# A minibinder for 2-oxoacid:ferredoxin oxidoreductase subunit gamma

The starting design is a 65-residue minibinder that lays its first strand alongside a strand of the target, the gamma subunit of 2-oxoacid:ferredoxin oxidoreductase. All structures and binding outcomes here come from prediction, not experiment.

Target sequence: MKKRNRYEIAFTGAGGQGMILAGLVMADAVAIVENRYAVQSAMYGPEARLGSSRSDVIISDSEIGYPKATRPDLLLVMNQDSCTKYTKLLKENGLLICDTTYVSHIPGEKNIKNLYKIPFSRIARSEFGTPLVANIMALGFISAKTGIVKKESLAEAIKRRVKEKFVNLNLKALERGYELGKEM

Starting design: HELSEGEVEIYIATYYDKKEKTLKVKVRIKTKSEEIKENAEEAVRKGVLEENKGVGVKVEIIFEE

Predicted complex (target, then binder):
């Protein structure tokens, strides 16, 4: 019997934390660099003006019709509001990755079997002088933990999406996130 | 989740078309305002093209209320 090959990712955080960029980089890496199927989506409107941001990425071995992550296999939460709002959507046995710099409470934590708590934003600020590369650091972590995408493919996508003057900083953040994922 | 007059909700989904080697960007614009509908299409197309430089892009826009 053939298994479903659909993998659903939701990147969630505050406005300005680069959730849309994270989704675009991931989808480019999978679809353009690795020549697989991926769709990135996002919603803009009154919800975004309330300080939240979300981008979904669907990855598959076949063409993708429906672009929303209704039950994420992987959920990244980079602030408390997103963690409170979206953790209930996590697929049974799904992977939750939490930026503990801004998240102190995880609803239903004891029932979440695959959970990583990493202070991405604090590490980004401490080691790179800005929290703004924490989103890319999280992508490196995801690559190391899941293998859903290669670190090298993410690096190529970063060069495509990120303004030239910030590419090296983000490549270093990507590598740091990958190292964190290998250590844990 | 109901929009007020003058509010707009935009949903964007980006697909890669392997045959054409282009990005297919599907945009749904939800608004009650005819003025926003008329002005929004050009702004959305410009933003999508700017966000996806270096690869061909096809944009499809659908308006909803």
């Amino acid at each position: 019997m053939k298994k479903r090959n659909r993998y659903e990712i939701a990147f969630t955080g505050a406005g300005g934390q680069g959730m849309i960029l994270a989704g675009l980089v991931m989808a480019d890496a999978v679809a353009i660099v690795e020549n697989r199927y991926a769709v990135q989506s996002a919603m803009y409107g009154p919800e975004a003006r309330l300080g939240s941001s979300r981008s979904d990425v669907i990855i598959s071995d076949s063409e993708i019709g429906y672009p929303k992550a209704t039950r994420p296999d992987l959920l990244l939460v980079m602030n408390q509001d997103s963690c409170t709002k979206y953790t209930k959507l996590l697929k049974e046995n799904g992977l939750l990755i939490c930026d503990t710099t801004y998240v102190s409470h995880i609803p239903g934590e004891k029932n979440i079997k695959n959970l990583y708590k990493i202070p991405f934003s604090r590490i980004a600020r401490s080691e790179f002088g800005t929290p703004l590369v924490a989103n890319i650091m999280a992508l490196g972590f995801i690559s190391a933990k899941t293998g859903i995408v290669k670190k090298e493919s993410l690096a190529e996508a970063i060069k495509r999406r990120v303004k030239e003057k910030f590419v090296n900083l983000n490549l270093k953040a990507l590598e740091r996130g990958y190292e964190l994922g290998k250590e844990m | 989740h109901e929009l007020s007059e003058g509010e707009v909700e935009i949903y964007i989904a980006t697909y890669y078309d392997k045959k054409e080697k282009t990005l297919k960007v599907k945009v749904r614009i939800k608004t009650k305002s005819e003025e926003i509908k008329e002005n929004a299409e050009e702004a959305v197309r410009k933003g999508v093209l700017e966000e996806n430089k270096g690869v061909g892009v096809k944009v499809e826009i659908i308006f909803e209320e």

Binder I10, I12 and T14 form backbone hydrogen bonds with target Y44, A42 and Q40, respectively. Farther along, binder Y16 rests against target helix residues A31 and I32, while binder E51 and N52 reach target R161. Each step mutates the binder and is compared with the parent, the best design so far.

## The paired strand and its flanks

Step 1 is H1R+I12V. Binder H1 has no stable contact, while I12 pairs with target A42 and lies against Y44. The combination is predicted to be deleterious. R1 stays free and V12 keeps both interactions, so the contacts do not explain the loss.

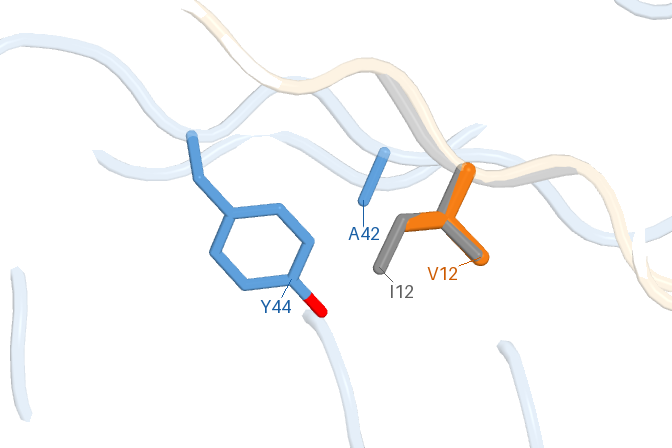
I12V beside target A42 and Y44, with the old side chain gray, the new one orange and target residues blue. Throughout, dashed lines are the polar contacts of just the one model drawn; the text goes by what most predictions agree on, which may be fewer bonds.

In step 2, H1Q+E9Y changes the free terminus and a glutamate that grazes target M43, Y44 and G45. This is expected to hurt. Q1 finds no partner, and although Y9 settles against target M43, that contact evidently brings no net gain.

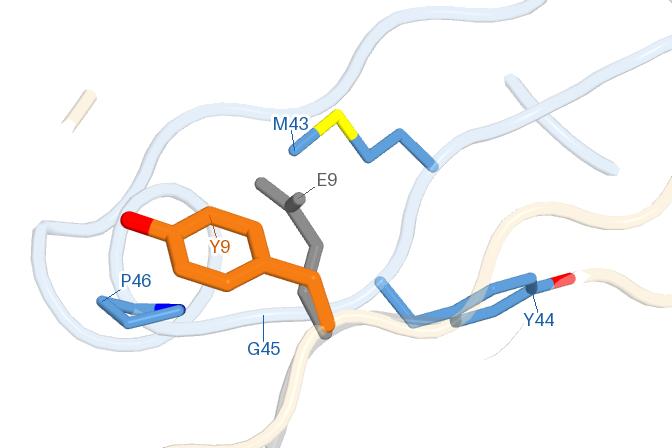
E9Y near target M43, Y44, G45 and P46.

Step 3 combines E7I+I12L+E51Q. Binder E7 leans on target P46, I12 on Y44, and E51 has a backbone-mediated hydrogen bond to R161. The prediction is deleterious. I7 only brushes P46, L12 keeps its backbone pairing but leaves Y44, and Q51 merely skims target L24 and R161. Any of these losses could contribute.

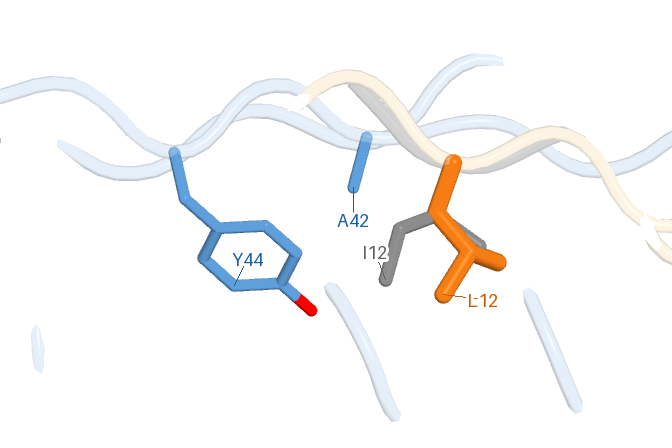
I12L with target A42 and Y44.

Step 4 makes A13S+K18Y+E51Y. Binder A13 touches target P67, K18 lies along N35, R36 and Y37 and bonds to the N35 backbone, and E51 bonds to R161. The set is predicted to be strongly deleterious. No reliable binding arrangement emerges, so the cause cannot be traced.

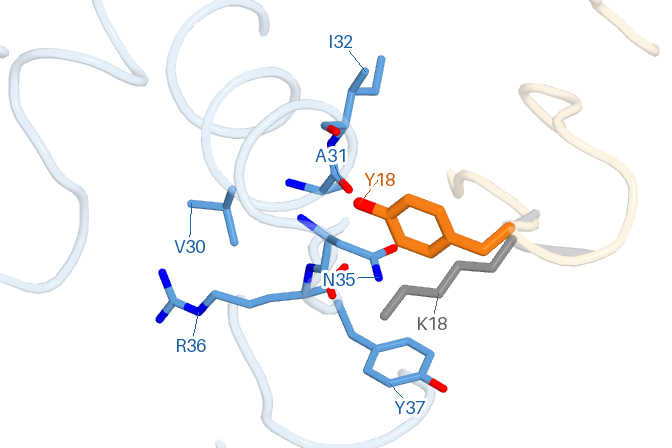
K18Y overlaid on the parent's pose, with target N35, R36, Y37 and nearby helix residues.

Step 5 is Y11G+A13T+K18P. Besides the A13 and K18 contacts, this involves binder Y11, which hydrogen-bonds to target S41 and spreads over A42, M43, P67 and K68. The outcome is predicted to be neutral. G11 retains little contact, T13 meets target S41 and P67, and P18 still lies along N35 to Y37. Either the tyrosine matters less than its footprint suggests, or the other mutations compensate.

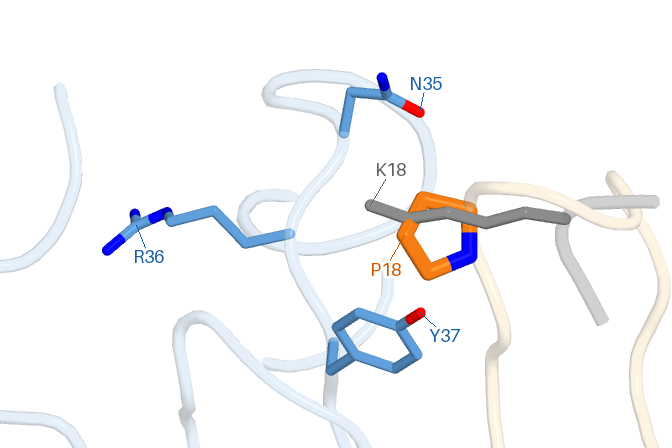
K18P against target N35, R36 and Y37.

Step 6, I12W+Y15F, replaces the isoleucine beside target Y44 and a tyrosine that covers V39 and bonds to the G65 backbone. The pair is expected to hurt. W12 stays paired but trades Y44 for target I20 and A42. F15 touches V39 and P67 but has no hydroxyl for G65. Both the added bulk and the missing bond are plausible causes.

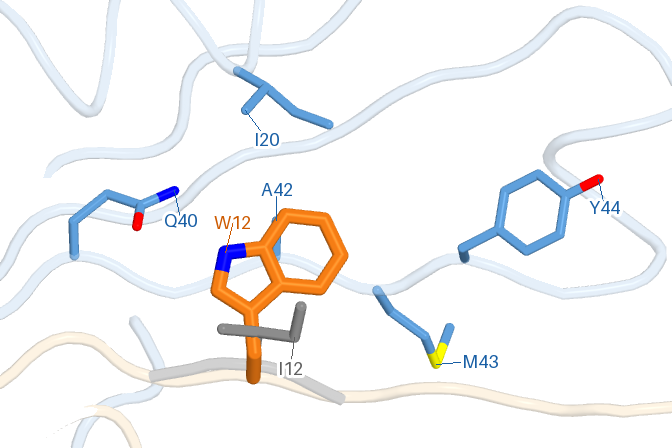
I12W among target I20, Q40, A42, M43 and Y44.

## Around target N35 to V39

Step 7 introduces H1R+K18F, at the free terminus and at the lysine bonded to target N35. The predicted effect is neutral. R1 forms a salt bridge with target E47, binder E9 meets P46, and F18 covers N35 to Y37 without the hydrogen bond. Binder E51 and N52 lose their bonds to target R161, so gains and losses may cancel.

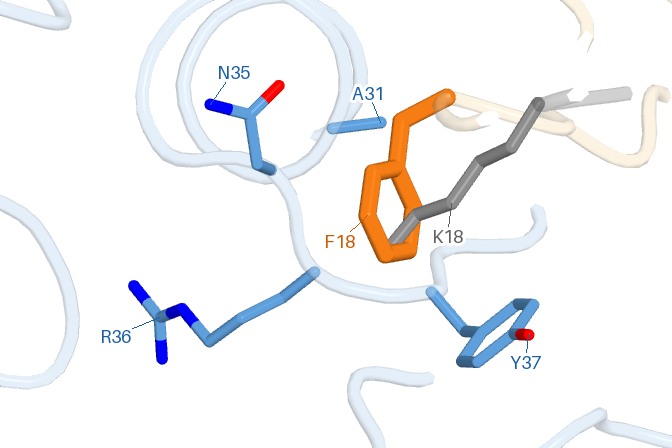
K18F with target A31, N35, R36 and Y37.

In step 8, E9V+Y15E+N52S alters the light contact near target M43, the ring over V39 and a hydrogen bond to R161. This is expected to hurt severely, and the model cannot place the binder with confidence. A carboxylate may be a poor cover for nonpolar V39, though that mutation is not tested alone.

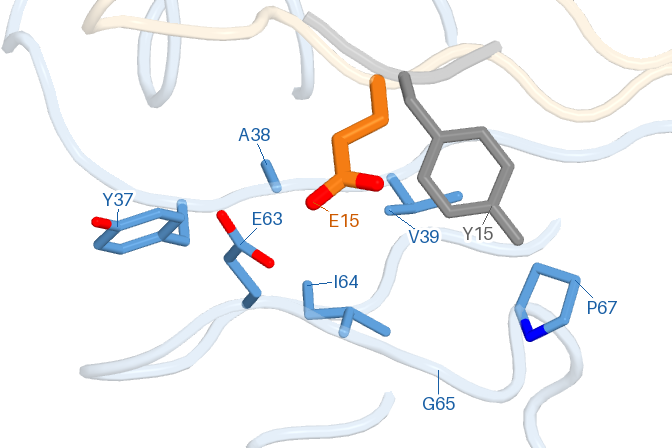
Y15E near target Y37, V39, E63, G65 and P67.

Step 9 is K18R+N52T+V55E. Binder K18 bonds to target N35, N52 bonds to R161, and V55 grazes R160. The variant is predicted to be deleterious. R18 still bonds to N35 and follows the same surface, but T52 and E55 make no lasting contact, which suggests the cost lies with them.

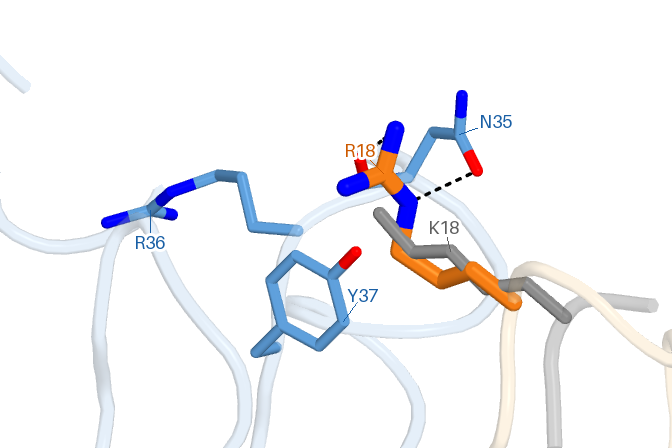
K18R alongside target N35, R36 and Y37.

Step 10 brings T14N+K18F+G47A. Binder T14 pairs with target Q40 through the backbone, K18 lies along N35 to Y37, and helical G47 has no stable target contact. The combination is predicted to be beneficial and becomes the parent. N14 keeps the pairing and adds a hydrogen bond to Q40, while F18 covers the lysine's patch. A47 makes no contact but may steady the helix, as alanine often does in place of glycine. Since K18F was also in neutral step 7, its partners may matter, but none is isolated.

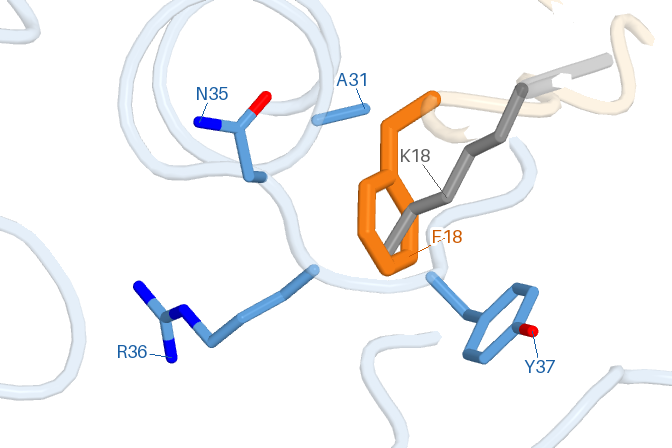
K18F beside target A31, N35, R36 and Y37.

Step 11 applies A13N+Y16K. Binder A13 touches target P67. In this parent, Y16 nestles among target A27, D28, A31, I32 and A38, bonding to D28, R161 and the A38 backbone. The prediction is strongly deleterious, with no dependable pose. Both mutations put polar groups against largely nonpolar surfaces, a likely mismatch.

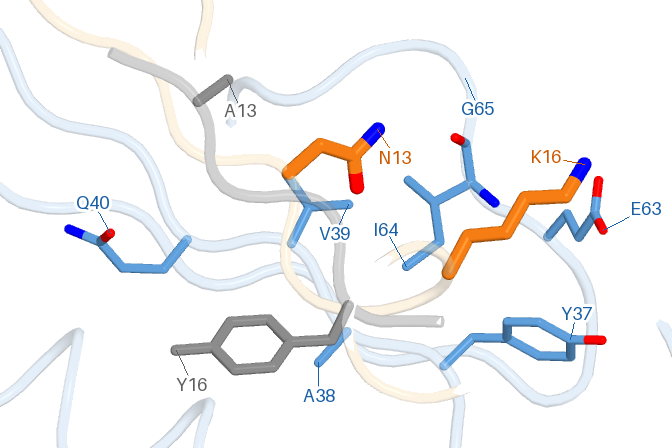
Y16K and A13N overlaid on the parent's pose, near target Y37 to Q40 and E63 to G65.

Step 12, Y15E+Y16E+V55I, replaces the tyrosines on target V39 and the A31/I32 patch, plus the valine near R160. It is expected to hurt greatly, and the binder's placement becomes uncertain. Both charges at binder position 16 have now accompanied large losses, consistent with a need for nonpolar contact there.

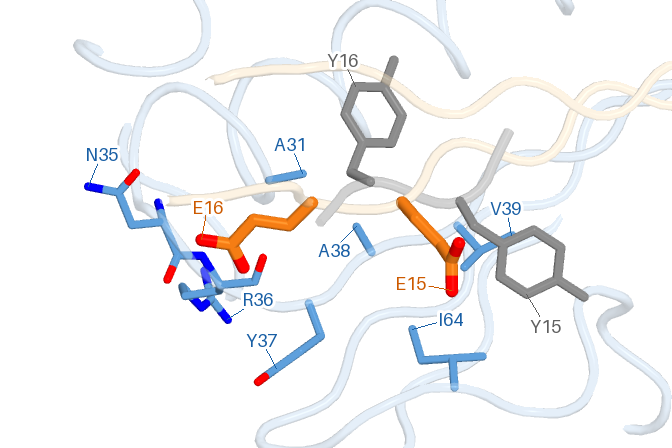
Y16E and Y15E near target A31, N35 to V39 and I64.

## Contacts with target P46, R161 and P67

Step 13 is E9D+E51K. Binder E9 now rests on target M43, and E51 just reaches R161. The pair is predicted to be deleterious. D9 bonds to the backbone of target E47 but sits near its negative charge, and K51 loses contact. Binder L3 and E7 leave target P46, and Y16 loses its bond to D28. Charge repulsion at either mutated site may contribute.

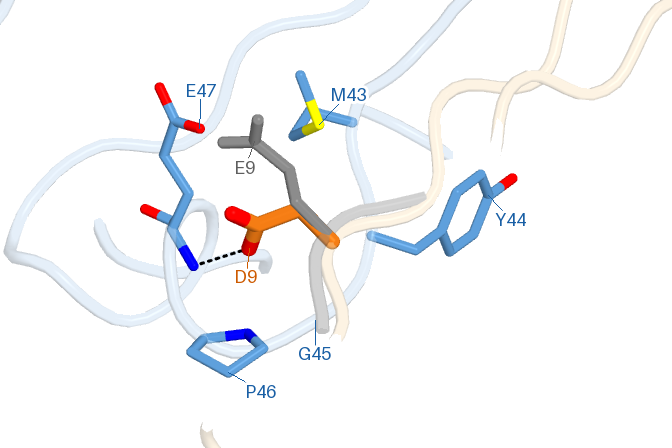
E9D beside target M43 through E47.

In step 14, H1Y+E9D+K53L changes residues that respectively brush target P46, rest on M43 and make a backbone-mediated bond to R160. A strongly deleterious effect is predicted. Y1 is free, D9 touches P46, and L53 lies against R161. Binder L3 and E7 again leave P46, and N52 loses its R161 bond. The recurring loss suggests that aspartate disturbs this end of the strand, though it may not explain the full drop.

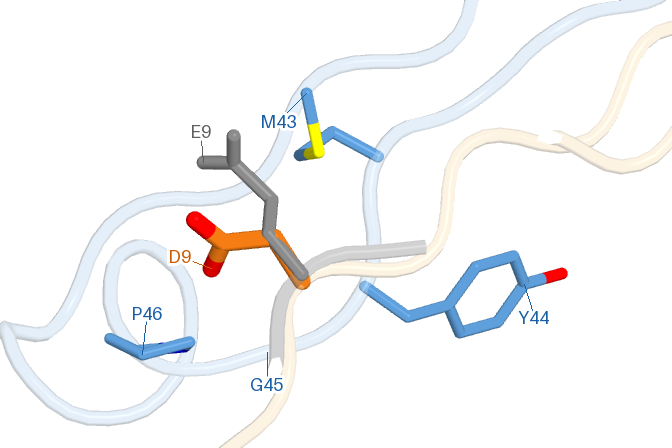
E9D with target M43, Y44, G45 and P46.

Step 15 makes A13I+V55I, at the alanine on target P67 and the valine grazing R160. This is expected to help, and both mutations are kept. I13 and I55 retain the same partners. Binder Y15 gains target Y37 but loses its G65 bond, E9 leaves M43, and Y16 leaves A27. Isoleucine favors strands and may cover P67 better, although its contribution is not separated from that of V55I.

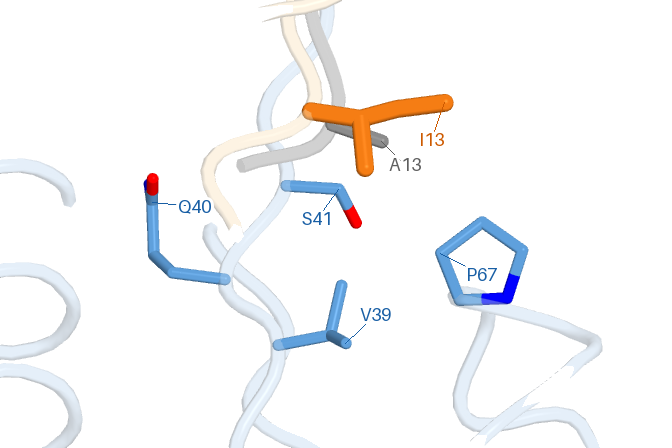
A13I with target V39, Q40, S41 and P67.

## What the target asks of a binder

The best design carries A13I+T14N+K18F+G47A+V55I. It is predicted to bind better than the start, with a confidently modelled interface.

Final design: HELSEGEVEIYIINYYDFKEKTLKVKVRIKTKSEEIKENAEEAVRKAVLEENKGIGVKVEIIFEE

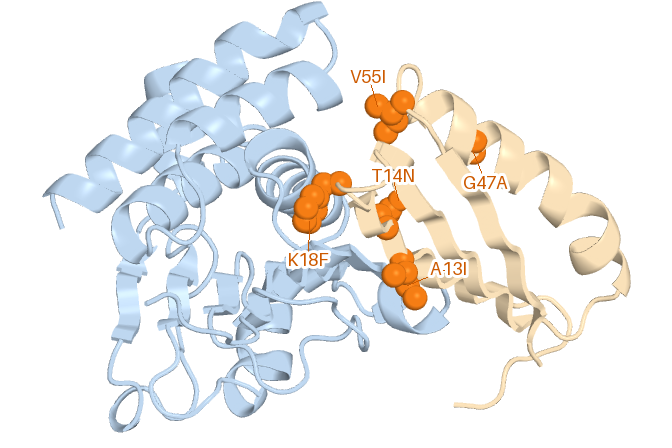
The final complex, with the target pale blue, the binder pale orange and side chains that differ from the start as orange spheres.

The predictions favor a binder strand paired through positions 10, 12 and 14 with target Y44, A42 and Q40. They prefer isoleucine at 12 beside Y44, a branched nonpolar residue at 13 on P67, and asparagine at 14 bonding to Q40. Tyrosines at 15 and 16 suit target V39 and the A31/I32 patch. Binder position 18 accepts lysine, proline or phenylalanine along target N35 to Y37, and Y11 appears replaceable in at least one context.

The modelled results argue against charges at binder positions 15 and 16, serine or asparagine at 13, and aspartate at 9. Variants that change binder positions 51 to 53 also fare worse, although bonds to target R161 are not essential. Because every step combines mutations, each single-position preference remains an inference.